A single glutamate, set on a helix, touches four residues of the starting antibody's heavy chain at once. It belongs to our target, the excisionase from transposon Tn916.

The target sequence, possibly one domain of the protein, is: MTYPKKVMSLKELAEYTGLPKKYFIEAYRSQDNNFAWKMNPGASNSKIMFDTEEFDAWRLRKLKAEVSAMRRRGCGVA

Our starting binder is this antibody Fv: VH: EVQLVESGGGLVQPKGSLKLSCAASGFTFSDYYMNWVRQAPGKGLEWVARIFSKSFGGVTYYADSVKDRFTISRDDSQSMLYLQMNNLKTEDTAMYYCVRYSYAYWGQGTSVTVSS VL: DIQMTQSPASLSASVGETVTITCRASGNVNGFLAWFQQKQGKSPQLLVYNALFLADGVPSRFSGSGSGTQYSLKINSLQPEDFGSYYCQHHSPPYSTFGGGTKLEIK

Every structure and every effect on binding here is computed rather than measured. Numbering runs sequentially along each chain and follows no antibody scheme.

That glutamate is target Glu15, and around it sit heavy-chain Tyr33, Phe52, Ser53 and Phe56. The light chain covers the target from Tyr16 to Tyr23 and reaches the helical stretch carrying Arg59, Leu63 and Met70. Each round mutates the working design, meaning the best so far, and is judged against it.

Can you tell me whether changing heavy-chain phenylalanine 56 to tyrosine tends to improve or spoil binding? It tends to spoil predicted binding, so phenylalanine stays. In CDR-H2, Phe56 lies against target Pro4, Met8, Glu12, Glu15 and Tyr16, whereas tyrosine keeps only the last two. The added hydroxyl probably suits this partly greasy patch poorly.

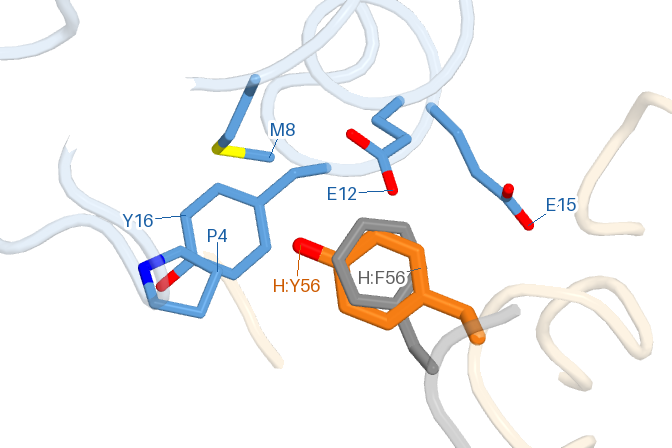
Heavy-chain phenylalanine 56 to tyrosine is shown with the old side chain gray, the new one orange, and target Pro4, Met8, Glu12, Glu15 and Tyr16 blue. The close-ups each come from a single predicted structure, whose polar contacts are dashed; some don't hold up in repeat predictions, and the text doesn't count them.

Does mutating heavy-chain aspartate 31 to methionine compromise recognition of the target? Yes, predicted recognition suffers, and we keep aspartate. Both side chains rest against target Lys11 from CDR-H1, but only aspartate forms a salt bridge with it. Nonpolar contact seems a poor replacement for that charge pair.

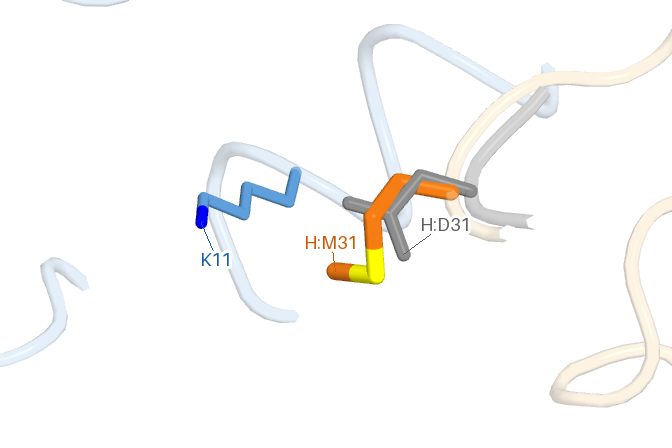
Heavy-chain aspartate 31 to methionine appears beside target Lys11.

How would you tag light-chain histidine 91 to glutamine: better, worse or a tie? The prediction is a tie, which leaves the working design unchanged. His91, in CDR-L3, hydrogen-bonds to the backbone of target Thr17 and presses on Gly18. Glutamine only grazes them, and light-chain Tyr49 loses target Tyr23. The contacts do not explain why these losses are tolerated.

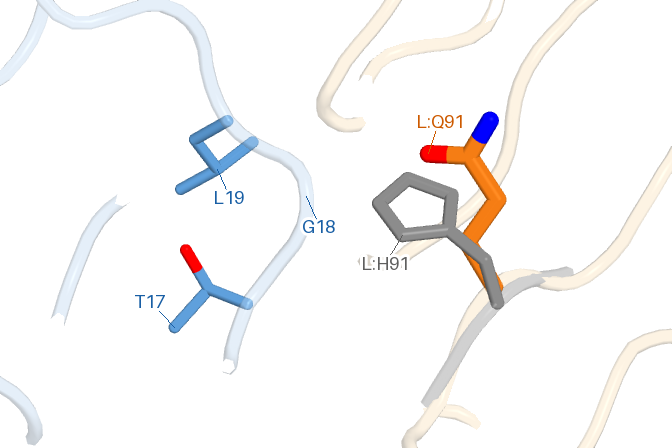
Light-chain histidine 91 to glutamine appears with target Thr17, Gly18 and Leu19.

Would light-chain glycine 31 to asparagine, together with light-chain proline 93 to aspartate, improve or spoil binding? The pair is predicted to spoil it and is dropped. In CDR-L1, Asn31 settles against target Leu63, which glycine hardly reached, and light-chain Phe53 joins it. In CDR-L3, however, Asp93 gives up proline's contacts with target Met1 and Tyr16, and His91 no longer presses on target Gly18. Those losses may outweigh the gains, though neither mutation can be blamed alone.

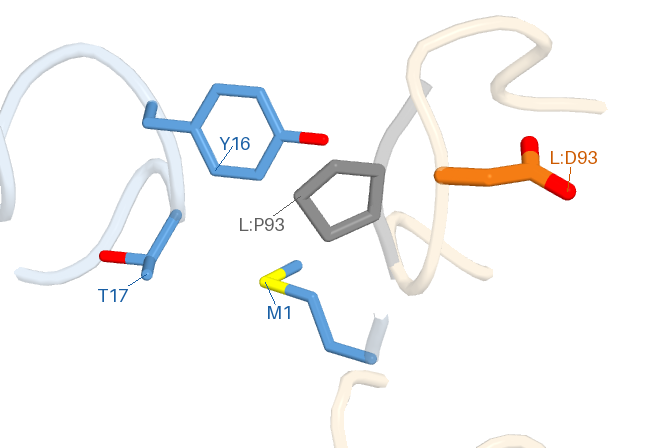
Light-chain proline 93 to aspartate appears with target Met1, Tyr16 and Thr17.

Is recognition compromised by heavy-chain tyrosine 33 to alanine? No, predicted recognition improves greatly, and alanine enters the working design. This CDR-H1 position loses target Gly18 but keeps its packing and backbone hydrogen bond with Glu15. Meanwhile, in CDR-H3, Tyr101 gains packing with target Thr17 and a hydrogen bond to its backbone, and Ser102 bonds to the backbone of target Ala14. Removing the bulky ring plausibly lets the neighbouring loop close in.

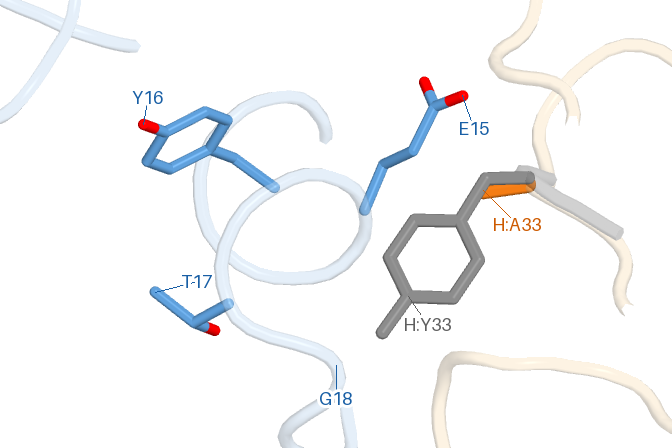
Heavy-chain tyrosine 33 to alanine appears with target Glu15 through Gly18.

Better, worse or a tie: where does light-chain asparagine 50 to glycine belong? It is computed to be better, and we carry it forward. Asn50, in CDR-L2, touches target Leu19 and hydrogen-bonds to Tyr23 and Arg59. Glycine merely brushes target Leu19 and Leu63, while light-chain Leu52 gains target Met70. Burying a polar group means stripping away its water, and perhaps those hydrogen bonds never repaid the cost.

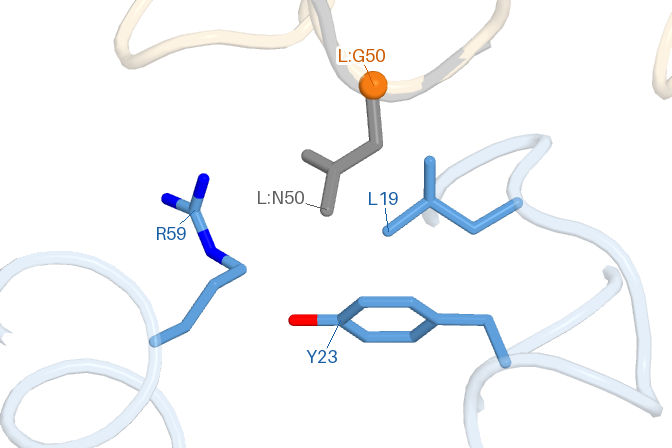
Light-chain asparagine 50 to glycine appears with target Leu19, Tyr23 and Arg59.

Would you say heavy-chain serine 53 to threonine helps or harms binding? It harms modelled binding, so serine remains. Threonine preserves this CDR-H2 position's hydrogen bonds to target Glu15 and adds packing there. Yet heavy-chain Ala33 loses its backbone bond to that glutamate, heavy-chain Phe52 loses target Tyr16, and target Met70 trades light-chain Leu52 for Ser65. The extra methyl group may unsettle a close fit.

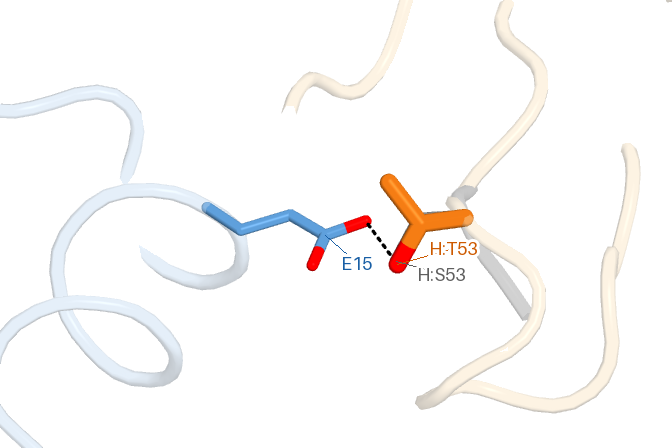
Heavy-chain serine 53 to threonine appears beside target Glu15.

Do heavy-chain tyrosine 101 to valine and light-chain leucine 52 to isoleucine together compromise recognition? No, it is predicted to improve, and both join the working design. Val101 keeps target Glu15 but gives up tyrosine's contacts with Thr17 and Gly18, while heavy-chain Ser102 gains target Pro20. Ile52, in CDR-L2, meets target Leu63, Glu66 and Met70 just as leucine does. Either beta-branched side chain might fit more snugly, but we cannot divide the credit.

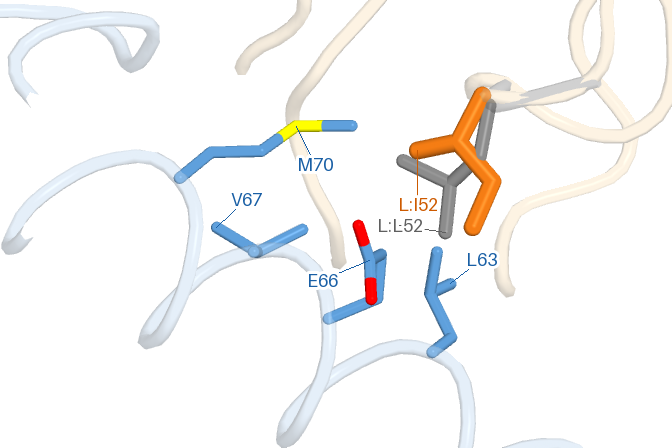
Light-chain leucine 52 to isoleucine appears with target Leu63, Glu66, Val67 and Met70.

Which tag fits heavy-chain alanine 33 to arginine: better, worse or a tie? Far worse, says the prediction, and alanine stays. Arginine retains alanine's contacts with target Glu15 and even adds hydrogen bonds to the backbones of Glu15 and Tyr16, so the contacts alone would mislead us. Since tyrosine also does much worse than alanine, the likely lesson is that this position has little room for bulk.

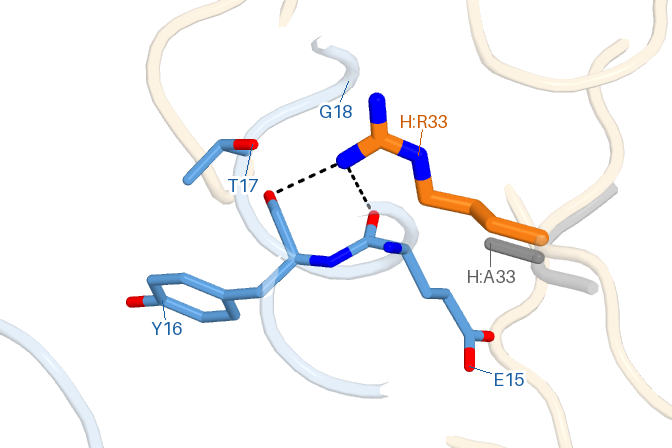
Heavy-chain alanine 33 to arginine appears with target Glu15 through Gly18.

Can you tell whether light-chain alanine 51 to valine improves or spoils binding? In the model it seems to do neither, so we retain alanine. Valine turns a glancing CDR-L2 contact with target Leu63 into real packing, and light-chain Asn30 gains target Met1. But light-chain Ser67 loses that same leucine, so the changes may simply cancel.

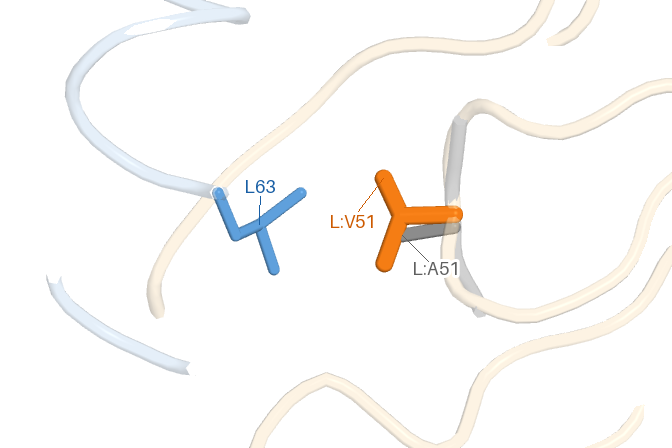
Light-chain alanine 51 to valine appears beside target Leu63.

Does light-chain tyrosine 49 to glutamate compromise recognition? Yes, computed recognition declines, and the mutation is discarded. This framework tyrosine lies against target Pro20 and Lys22. Glutamate keeps only the proline and forms no salt bridge with the lysine, while heavy-chain Ser102 loses target Pro20. A broad ring apparently serves better here than a complementary charge.

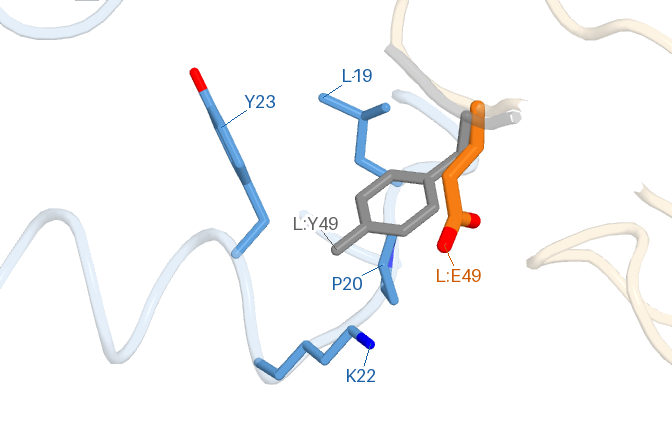
Light-chain tyrosine 49 to glutamate appears with target Leu19, Pro20, Lys22 and Tyr23.

Is heavy-chain serine 53 to tryptophan, combined with light-chain glycine 31 to proline, better, worse or a tie? It is predicted to be far worse, and neither is kept. Beforehand, Ser53 hydrogen-bonds to target Glu15, and Gly31 skims target Arg59 and Leu63. Afterwards the antibody cannot be placed reliably, so we have no contacts to read. Tryptophan might crowd the glutamate, or proline might distort CDR-L1.

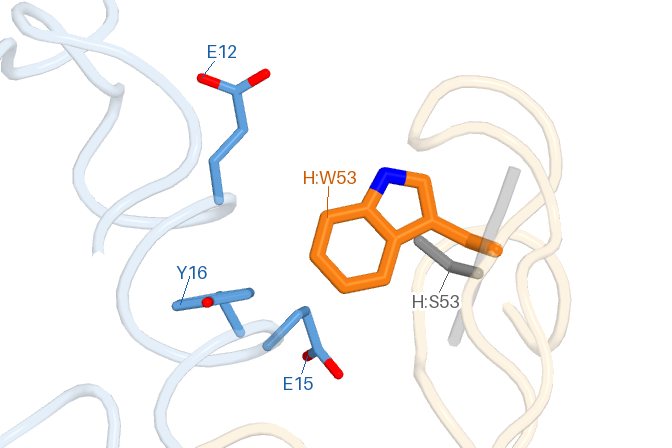
Heavy-chain serine 53 to tryptophan appears with target Glu12, Glu15 and Tyr16.

Do you expect heavy-chain phenylalanine 52 to arginine to strengthen or weaken binding? Predicted binding is about the same, and phenylalanine stays. Its ring, in CDR-H2, leans on target Glu15 and Tyr16. Arginine still leans on the tyrosine and hydrogen-bonds to the backbone of both, which looks like an even trade of packing for polar contact.

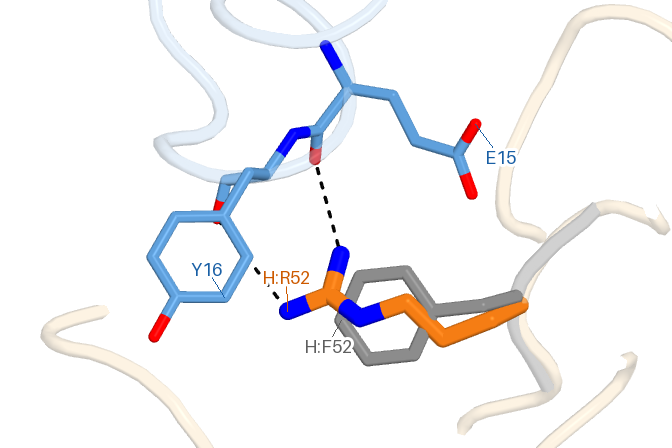
Heavy-chain phenylalanine 52 to arginine appears with target Glu15 and Tyr16.

Is recognition compromised by light-chain asparagine 30 to serine plus light-chain tyrosine 49 to proline? Yes, in the prediction it is, so the working design stands. Ser30, in CDR-L1, preserves the backbone hydrogen bond to target Arg59, while Pro49 holds target Pro20 but loses Lys22. Light-chain Ile52 also loses target Met70, although heavy-chain Ser102 gains a bond to the backbone of target Leu19. The resemblance to glutamate at position 49 points to the missing tyrosine, without proving it responsible.

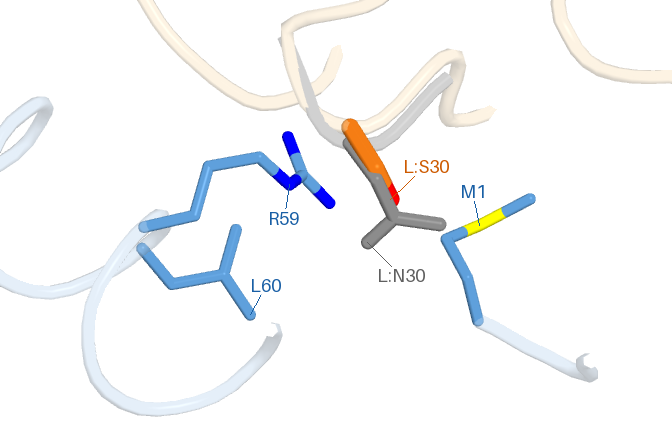
Light-chain asparagine 30 to serine appears with target Met1, Arg59 and Leu60.

Would you call light-chain aspartate 56 to phenylalanine better, worse or a tie? It is a computed tie, and aspartate remains. Its salt bridge from CDR-L2 to target Lys22 disappears, phenylalanine finds no lasting partner, and light-chain Tyr49 loses the lysine too. The bridge may be worth little, as is common where water competes. This also suggests that losing the lysine contact does not fully explain the results at position 49.

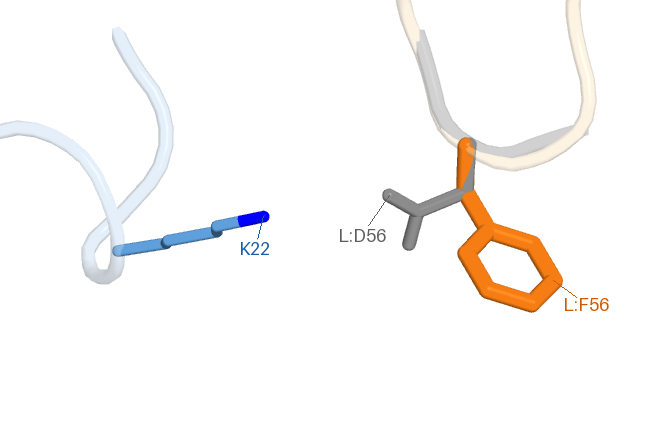
Light-chain aspartate 56 to phenylalanine appears with target Lys22.

Does light-chain glycine 50 to aspartate tend to improve or spoil binding? It tends to spoil modelled binding, so we keep glycine. Where glycine makes almost no contact, aspartate meets target Leu19 and Tyr23, hydrogen-bonds to that tyrosine and forms a salt bridge with Arg59. Light-chain Tyr49 swaps target Lys22 for Tyr23, heavy-chain Val101 loses target Glu15, and light-chain Ser67 loses target Leu63. As with asparagine, a polar side chain here seems to cost more than its bonds return.

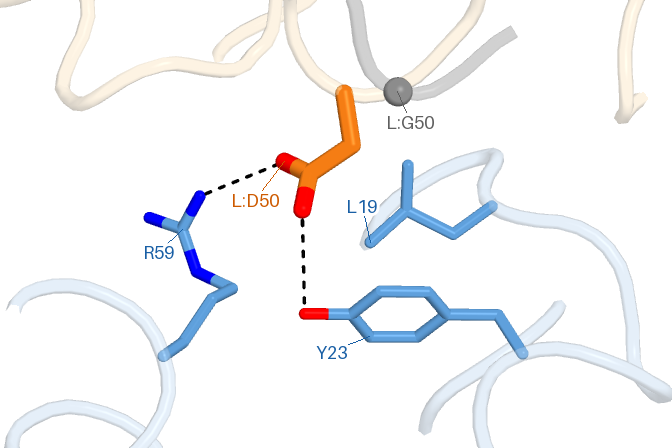
Light-chain glycine 50 to aspartate appears with target Leu19, Tyr23 and Arg59.

Does light-chain asparagine 30 to arginine compromise recognition? No, predicted recognition is essentially unaffected, and asparagine stays. The backbone bond to target Arg59 persists, and arginine adds packing with target Met1 and Leu60 and a salt bridge to target Asp56. It also brings its positive charge near target Arg59, and that repulsion may offset the gains.

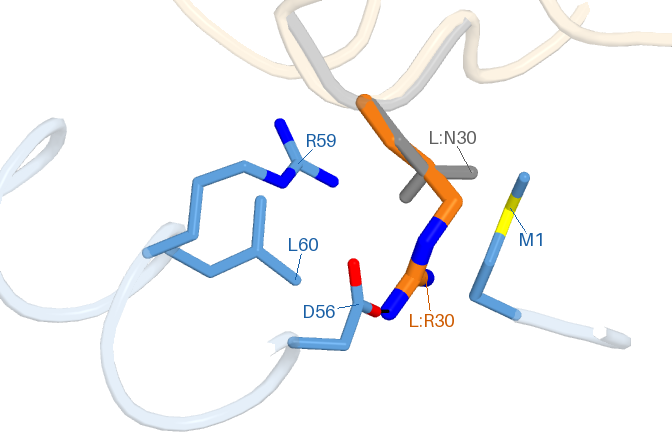
Light-chain asparagine 30 to arginine appears with target Met1, Asp56, Arg59 and Leu60.

The best design overall carries heavy-chain tyrosine 33 to alanine and tyrosine 101 to valine, with light-chain asparagine 50 to glycine and leucine 52 to isoleucine. It is predicted to bind far better than the start, and its interface is modelled with confidence.

Its sequence is: VH: EVQLVESGGGLVQPKGSLKLSCAASGFTFSDYAMNWVRQAPGKGLEWVARIFSKSFGGVTYYADSVKDRFTISRDDSQSMLYLQMNNLKTEDTAMYYCVRVSYAYWGQGTSVTVSS VL: DIQMTQSPASLSASVGETVTITCRASGNVNGFLAWFQQKQGKSPQLLVYGAIFLADGVPSRFSGSGSGTQYSLKINSLQPEDFGSYYCQHHSPPYSTFGGGTKLEIK

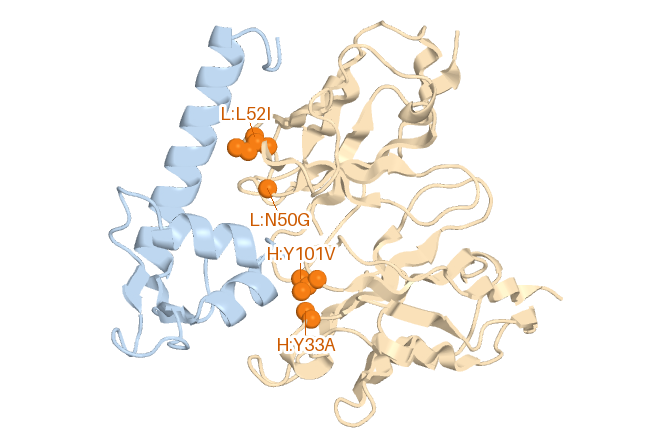
The whole final complex shows the target in pale blue, the binder in pale orange and the side chains that differ from the start as orange spheres.

So what does this target want from a binder? Around target Glu15, the predictions favor small residues, heavy-chain Ala33 and Ser53, flanked by heavy-chain Phe56 on the patch at target Pro4 and Met8 and by heavy-chain Asp31 paired with target Lys11. On the light chain they favor aromatic Tyr49 over target Pro20, with glycine beside it at position 50. Heavy-chain Val101 and light-chain Ile52 are supported as a pair, and light-chain Pro93 is probably worth keeping. Heavy-chain position 52 and light-chain positions 30, 51, 56 and 91 each tolerate a replacement without gain.

The predictions disfavor bulk at heavy-chain positions 33 and 53, a hydroxyl on heavy-chain Phe56, loss of the charge facing target Lys11, and asparagine or aspartate at light-chain position 50, however attractive their hydrogen bonds look.